# Editing a nanobody against a ribonuclease P protein

The starting nanobody covered a largely hydrophobic patch on the protein component of ribonuclease P from Muribaculaceae, where a helix near the C-terminus lay beside a proline-containing loop. It also reached a neighbouring strand and a polar loop. All structures and binding effects described here were computed, and none was measured.

Target sequence: MLGLRLYKIEKLRSEIAIGQLFDRSNPAALSVMAYPLRAVWTVNKARSSASCPQFLIAVPKKKLRHAVERVYMRRRIREAYRLNRHLIPRDLPLDIAFVYVASDLQTYATVEKSVVRILSRISQALAASAGQGESANS

Starting nanobody: QVQLVESGGGLVQAGGSLRLSCAASGSTSSISLMGWYRQAPGKQRDFLAVIYRNGNAIYADSVKGRFTISRDNAKNTAYLQMNSLKVEDTAVYYCAAYTLTYPPRSYWGQGTQVTVSS

Here is the predicted structure of the unmutated complex.
Amino acid sequence: MLGLRLYKIEKLRSEIAIGQLFDRSNPAALSVMAYPLRAVWTVNKARSSASCPQFLIAVPKKKLRHAVERVYMRRRIREAYRLNRHLIPRDLPLDIAFVYVASDLQTYATVEKSVVRILSRISQALAASAGQGESANS
Amino acid sequence: QVQLVESGGGLVQAGGSLRLSCAASGSTSSISLMGWYRQAPGKQRDFLAVIYRNGNAIYADSVKGRFTISRDNAKNTAYLQMNSLKVEDTAVYYCAAYTLTYPPRSYWGQGTQVTVSS
């Protein structure tokens, strides 16, 4: 059973992994929209040893001009993830980027509904066998 | 509700091959993904491969080309064919199965030892 505290190992930090996630030509990078958030995600084949999901949160300056607003929304999104991360498999190397797409502050309840929807859609995509994989038959 | 039993581990010389099996029992119709992991003493557990119900697979880069995961849905069994084994592949190998309903759940086998001698 997951504890409620986020661990440092859950932070997505690799510049290579982040670049691949936002590379529009990368067919392994999948997108989920749930206003006020959009997420991009993938199964990271290069990250075997830290095989839990990793995430980052982007709140673009063009969306919220004041740094205090961006920090405030990042904390809300992080808290919503912390409380709901059980909605995705915890032993797969998933990379997830949450991107804030609203131009104003949003309530915690609205943010949490969006995070839950995104995480549920990731799990549904994994269940549907529309994966990023190769045929296993030789 | 899902039980997993690994088999096929053992001692093998470097350069050799082994095939691991993981038989699932219980509520197996709810299994979406099956996967293989390993853990060497004093190290974190490593992801190796996962296979979807339709047979598509994802491999860790470290084992791609040497290891092949497959599954037989009629037998509820996953396999890991390991070729060109190296001493560094020595570890306990674990099978996992995932039910990706709400909430997702994971099930783990007890592990099987693979020892690669030089």
């Amino acid at each position: 059973m997951l504890g409620l505290r986020l661990y440092k190992i859950e932070k997505l930090r690799s510049e290579i992994a982040i670049g691949q996630l936002f590379d529009r030509s990368n067919p392994a990078a999948l997108s989920v929209m749930a206003y006020p958030l959009r997420a991009v995600w993938t199964v990271n084949k290069a990250r075997s040893s830290a095989s839990c999901p990793q995430f980052l949160i982007a709140v673009p300056k063009k969306k919220l001009r004041h740094a205090v607003e961006r920090v405030y929304m990042r904390r809300r999104i992080r808290e919503a993830y912390r409380l709901n991360r059980h909605l995705i498999p915890r032993d797969l190397p998933l990379d997830i980027a949450f991107v804030y797409v609203a131009s104003d502050l949003q309530t915690y309840a609205t943010v949490e509904k969006s995070v839950v929807r995104i995480l549920s859609r990731i799990s549904q995509a994994l269940a549907a066998s529309a994966g990023q994989g190769e045929s296993a038959n030789s | 509700q899902v039980q997993l039993v690994e088999s096929g581990g053992g001692l093998v010389q470097a350069g050799g091959s082994l095939r691991l099996s993981c038989a699932a029992s219980g509520s197996t119709s709810s299994i979406s993904l099956m996967g293989w992991y390993r853990q060497a003493p004093g190290k974190q557990r490593d992801f190796l491969a996962v296979i979807y119900r339709n047979g598509n697979a994802i491999y860790a880069d470290s084992v791609k080309g040497r290891f092949t995961i497959s599954r037989d849905n009629a037998k509820n069994t996953a396999y890991l064919q390991m070729n060109s084994l190296k001493v560094e592949d020595t570890a306990v190998y674990y099978c996992a199965a995932y039910t990706l309903t709400y909430p997702p759940r994971s099930y783990w086998g007890q592990g099987t030892q693979v020892t690669v001698s030089s």

Numbering runs sequentially along each chain and follows no antibody scheme. Each design made one edit to the reference, meaning the best binder so far, initially the starting nanobody.

## Design 1: Y98S

The binder's Tyr98, in CDR3, rested against the target's Pro89 and Leu92. Y98S yielded a binder predicted to grip the target far less firmly than the reference, and it was dropped. The variant could not be placed reliably on the target. Serine was probably too small and polar to cover these hydrophobic residues as the ring had.

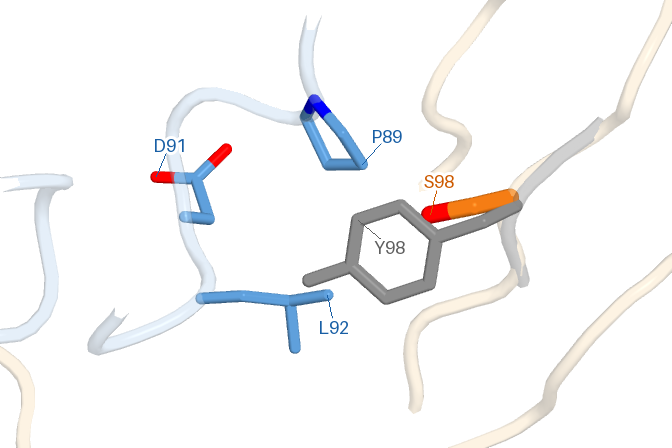
Y98S laid onto the reference pose near Pro89, Asp91 and Leu92, with the old side chain gray, the new one orange and target residues blue. Dashes in these pictures mark polar contacts in a single prediction; the text follows the consensus of the predictions, so the two can differ.

## Design 2: S32N

Ser32, in CDR1, touched the target's Ala127 on the helix. What S32N did was boost predicted binding, and this design became the reference. Asn32 touched the same alanine, so the contacts did not explain the gain.

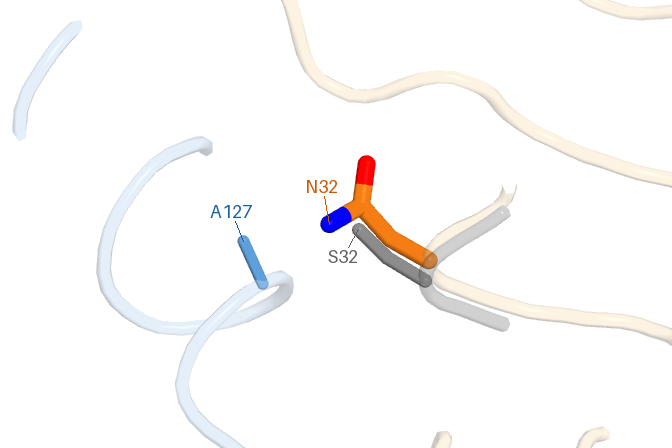
S32N beside the target's Ala127.

## Design 3: A57K

In the new reference, Ala57 of CDR2 made a backbone-to-backbone hydrogen bond with Glu134 in the target's C-terminal tail. In the A57K variant, the modelled hold on the target was much weaker, and alanine stayed. Lys57 found no lasting partner, and the binder's Phe47 lost contact with the target's Ser48. Lysine might have been expected to pair with the glutamate, but its charge may instead have suited this generally basic target poorly.

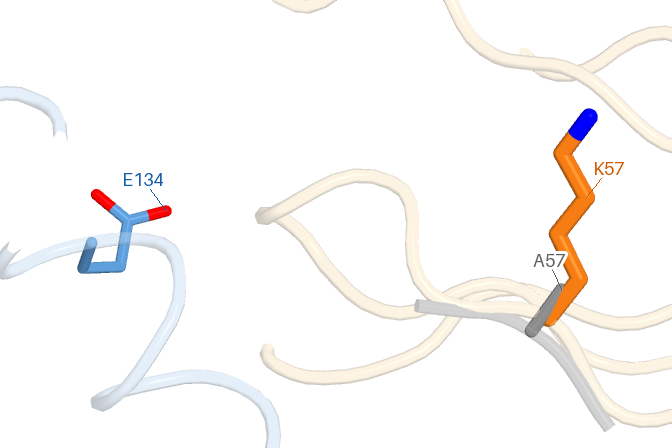
A57K near the target's Glu134.

## Design 4: A57Y

A57Y replaced the same alanine, whose backbone bonded to the target's Glu134, with an aromatic residue. It yielded a binder predicted to grip about as firmly as the reference, and was not kept. Tyr57 preserved the hydrogen bond and lay along the target's Glu134, Ser135 and Ala136. Bulk alone was therefore unlikely to have been lysine's problem.

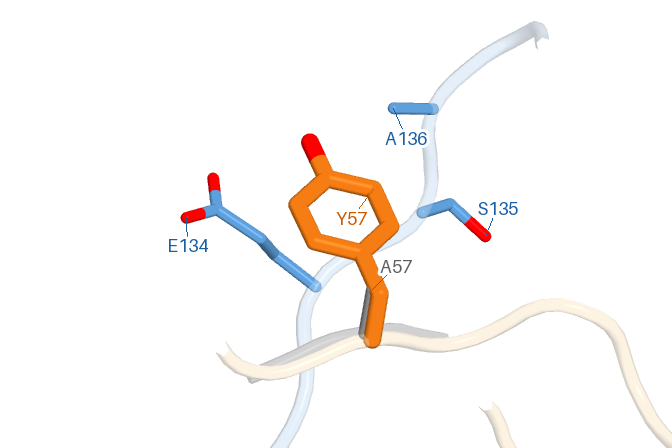
A57Y with the target's Glu134, Ser135 and Ala136.

## Design 5: P104V

Pro104, in CDR3, sat against the target's Leu87 and Ile88. The computed effect of P104V was to boost binding, and it joined S32N in the reference. Val104 retained those neighbours and reached Pro89, while the binder's Phe47 and Val50 gained contact with the target's Leu92. The compact, branched side chain probably fitted this hydrophobic stretch better and let the wider interface settle.

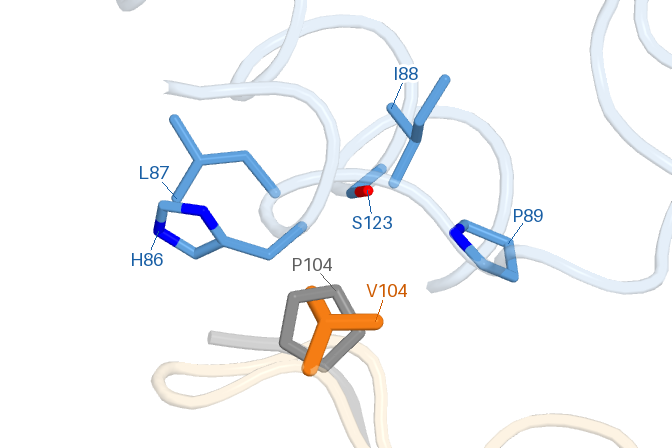
P104V among the target's Leu87, Ile88 and Pro89.

## Design 6: G55Q

Gly55, in CDR2, only grazed the target's Ser135. In the G55Q variant, the predicted hold was essentially unchanged, so the reference stood. Gln55 brushed the target's Glu134 and Ala136, apparently too lightly to matter.

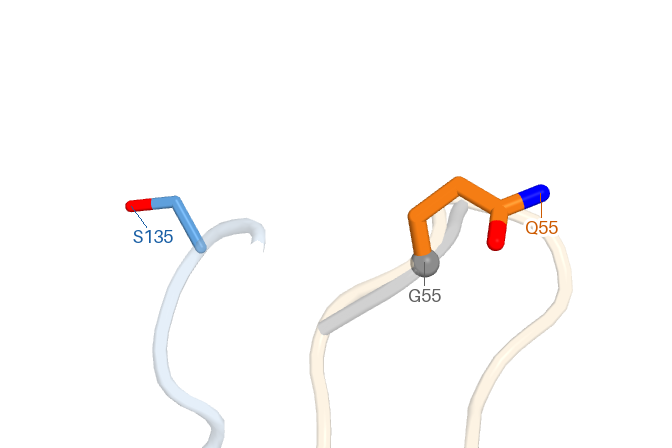
G55Q near the target's Ser135.

## Design 7: N56D

Asn56, also in CDR2, lay against the target's Gly133. N56D gave a binder expected to grip about as firmly as the reference, and was set aside. Asp56 made only faint contact with the target's Ala130, and the binder's Phe47 came away from Ser48. The negative charge found no evident partner, and the asparagine's contact had probably been worth little.

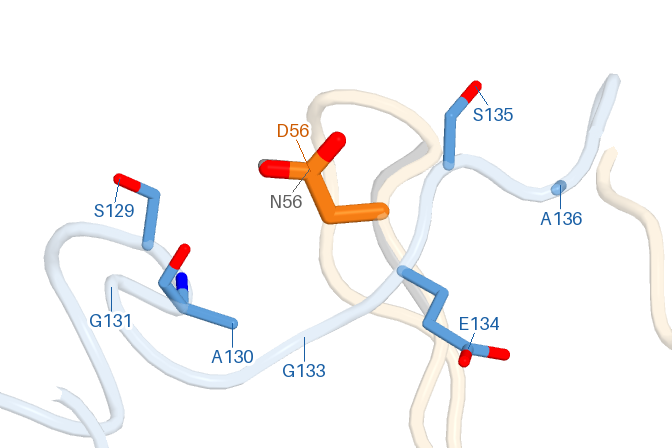
N56D beside the target's Ala130, Gly133 and their neighbours.

## Design 8: Y98K

Y98K put a long, charged side chain in place of the tyrosine that covered the target's Pro89 and Leu92. What it did was sharply reduce predicted binding, and Tyr98 was retained. As with serine, no trustworthy binding arrangement emerged. Neither lysine's length nor the nearby target Asp91 made up for the ring, suggesting that this spot needed a broad, mostly nonpolar face.

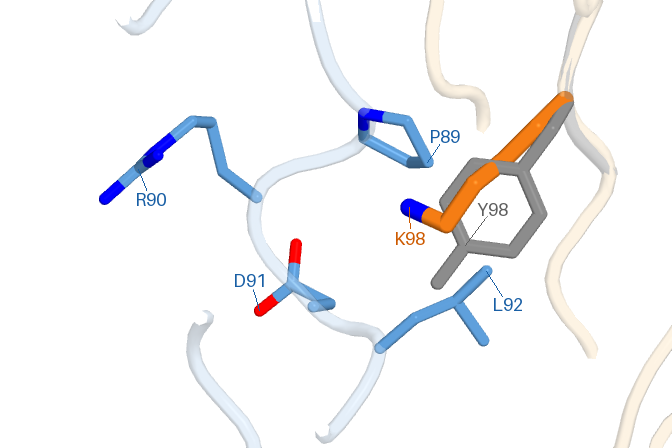
Y98K laid onto the reference pose near the target's Pro89, Arg90, Asp91 and Leu92.

## Design 9: V104W

Val104 contacted the target's Leu87, Ile88 and Pro89. In the V104W variant, the computed hold was far weaker, and valine stayed. Trp104 still met Ile88 and Pro89 but lost Leu87. Elsewhere, the binder's Asn32, Tyr98 and Leu100 parted from the target's Ala127, Leu92 and Pro89, respectively. The indole was probably too large for a space that suited valine, and levered other residues away.

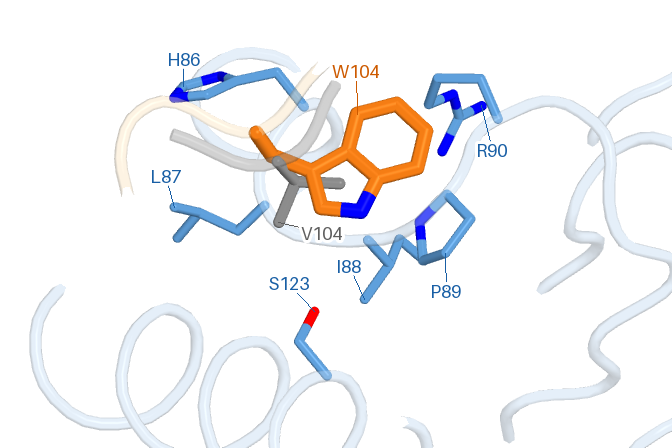
V104W among the target's Leu87, Ile88 and Pro89.

## Design 10: R53V

Arg53, in CDR2, had no persistent contact with the target. R53V produced a binder modelled to grip about as firmly as the reference, and was not adopted. Val53 also stayed clear of the target, which likely explained why losing the charge mattered so little.

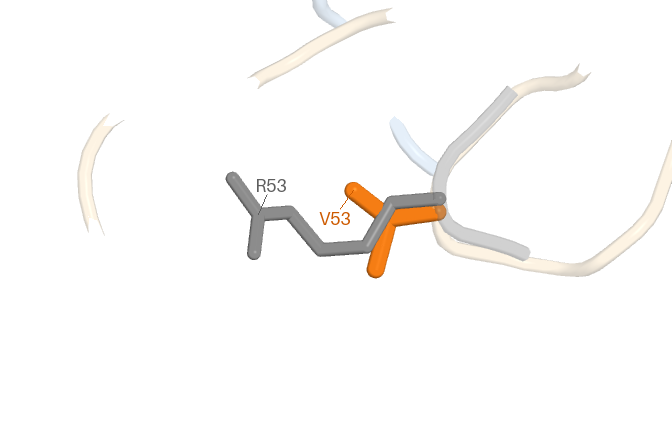
R53V, with no target residue close enough to be drawn.

## Design 11: N56L

N56L made the residue resting on the target's Gly133 hydrophobic. Its predicted effect was to leave binding much as it was, and Asn56 remained. Leu56 touched Gly133 and also Glu134, but this polar, probably mobile tail seemed to offer leucine little to bury itself against.

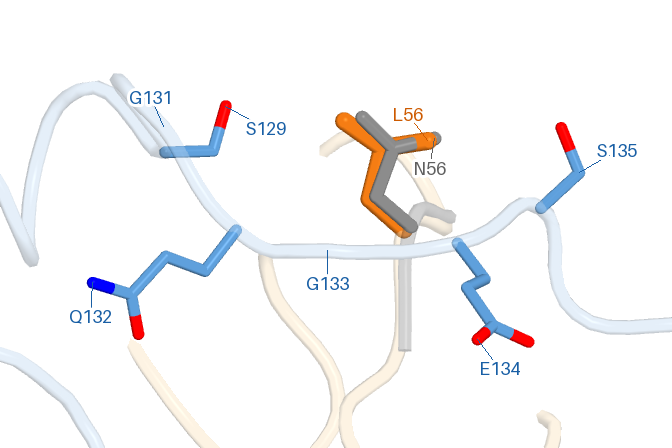
N56L beside the target's Gly133 and Glu134.

## Design 12: Y52W

Tyr52, in CDR2, leaned on the target's Leu126 and Ser129 at the end of the helix. In the Y52W variant, the modelled hold was about the same, and the edit was not carried forward. Trp52 hydrogen-bonded to the Leu126 backbone and contacted Ser129 and Gly131. The binder's Ile58 reached the target's Gly133, but Val50 lost Leu92, so gains and losses may have cancelled.

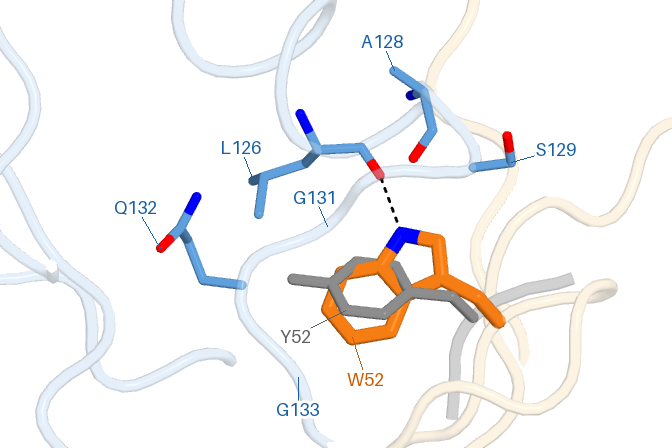
Y52W with the target's Leu126, Ser129 and Gly131.

## Design 13: Y52N

Y52N exchanged the same ring, lying against the target's Leu126 and Ser129, for a small amide. It yielded a binder predicted to grip more firmly than the reference, which it replaced. Asn52 hydrogen-bonded to the backbone of the target's Ala127 and Ala128. The binder's Asn54 also bonded to the Ala128 backbone, Leu33 met the target's Leu126, and Asn56 met Ser129.

The last turn of a helix exposes backbone carbonyls that an amide can satisfy. Since tryptophan had also bonded to the backbone without benefit, asparagine's smaller size probably mattered too, letting its neighbours approach the helix.

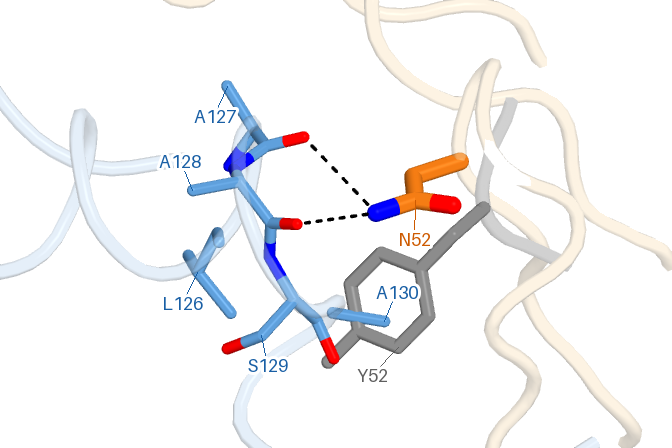
Y52N beside the target's Leu126, Ala127, Ala128 and Ser129.

## Design 14: V50F

Val50, in CDR2, touched the target's Leu92. What V50F did was leave predicted binding roughly as it was, so valine stayed. Phe50 spanned the target's Val43, Leu92, Leu126 and Ala130, and the binder's Tyr102 gained contact with Leu87. However, Asn52 lost its bond to the target's Ala128, and Tyr98 lost Leu92. The ring seemed to gain its contacts at its neighbours' expense.

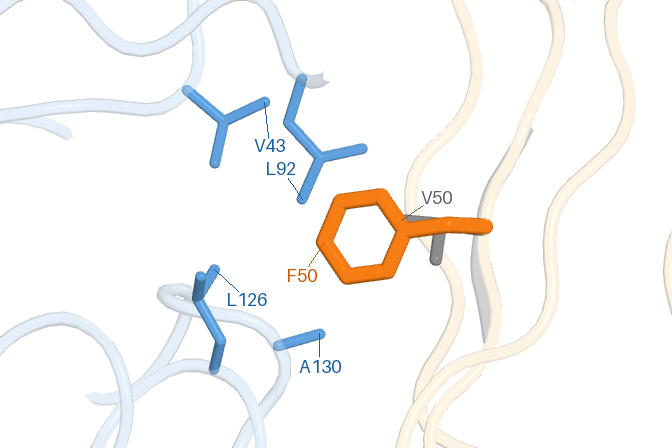
V50F among the target's Val43, Leu92, Leu126 and Ala130.

## Design 15: N32S

N32S restored the original serine where Asn32 touched the target's Ala127. In this variant, the computed hold was essentially unchanged, and the reference kept asparagine. Ser32 touched the same alanine. The earlier advantage of asparagine may have depended on surroundings that had since been edited, though the contacts did not show how.

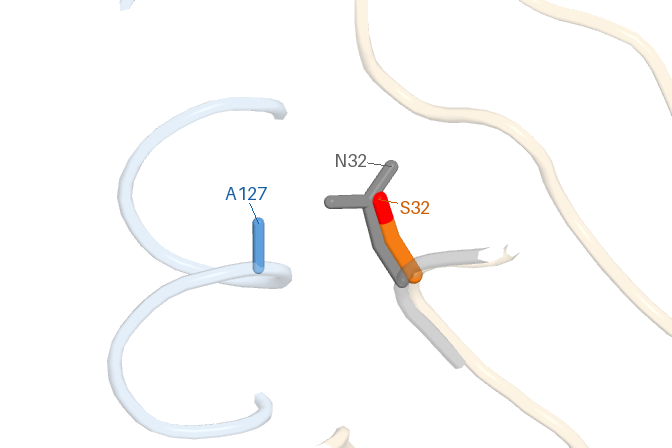
N32S beside the target's Ala127.

## Design 16: N56V

Asn56 now rested on the target's Ser129. N56V yielded a binder predicted to grip about as firmly as the reference, and was not kept. Val56 contacted the target's Ser129, Ala130 and Gln132, while the binder's Asn54 lost its bond to Ala128. Like aspartate and leucine, valine apparently rearranged peripheral contacts without net benefit.

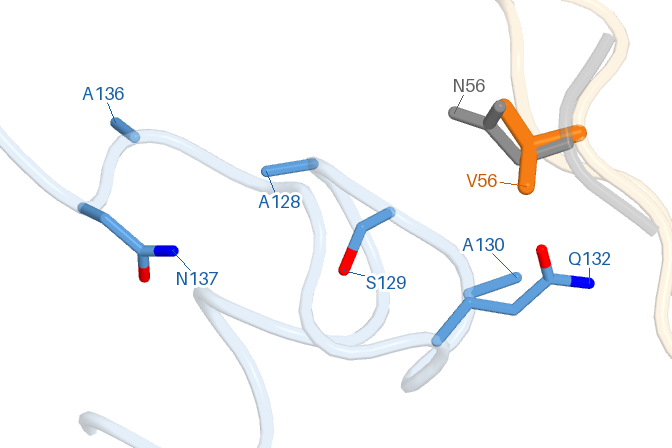
N56V with the target's Ser129, Ala130 and Gln132.

## The best design

Design 13 was the best overall, combining S32N, P104V and Y52N. Its predicted binding was far better than the starting nanobody's, and its interface was modelled with confidence.

Final nanobody: QVQLVESGGGLVQAGGSLRLSCAASGSTSSINLMGWYRQAPGKQRDFLAVINRNGNAIYADSVKGRFTISRDNAKNTAYLQMNSLKVEDTAVYYCAAYTLTYPVRSYWGQGTQVTVSS

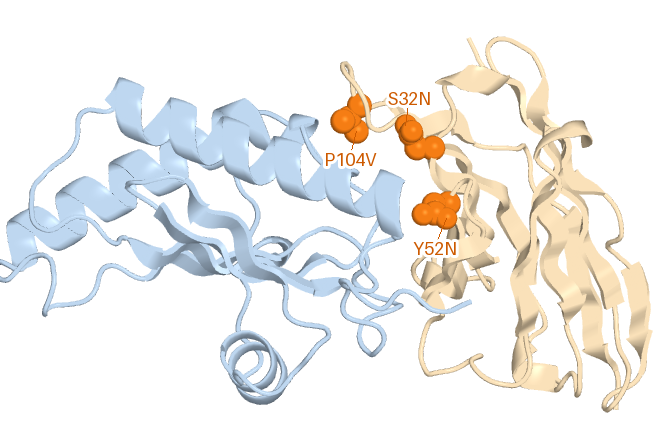
The whole final complex, with the target pale blue, the binder pale orange and side chains that differ from the start shown as orange spheres.

## What this target wants from a binder

The predictions favored close-fitting nonpolar cover over the target's Leu87, Ile88, Pro89 and Leu92. On the binder, that meant keeping the ring of Tyr98 and a compact, branched Val104, supported by Val50 and Leu100. At the helix end, they favored a small hydrogen-bonding residue, Asn52, working with Asn54 on the backbone of the target's Ala127 and Ala128. The case for Asn32 was less firm, since serine later did about as well.

The binder's framework also carried part of the modelled interface. Tyr37, Arg45 and Trp108 surrounded the target's Asp91, with Arg45 forming a salt bridge, while Asp46, Phe47 and Asp61 engaged the loop holding Lys45, Ser48 and Ser49. These positions were never edited, so their individual worth remained untested.

The predictions argued against serine or lysine at binder position 98, tryptophan at 104 and lysine at 57. Positions 53, 55 and 56 tolerated the edits tried, but neither extra contact with the target's tail nor a larger ring at 50 or 52 improved predicted binding.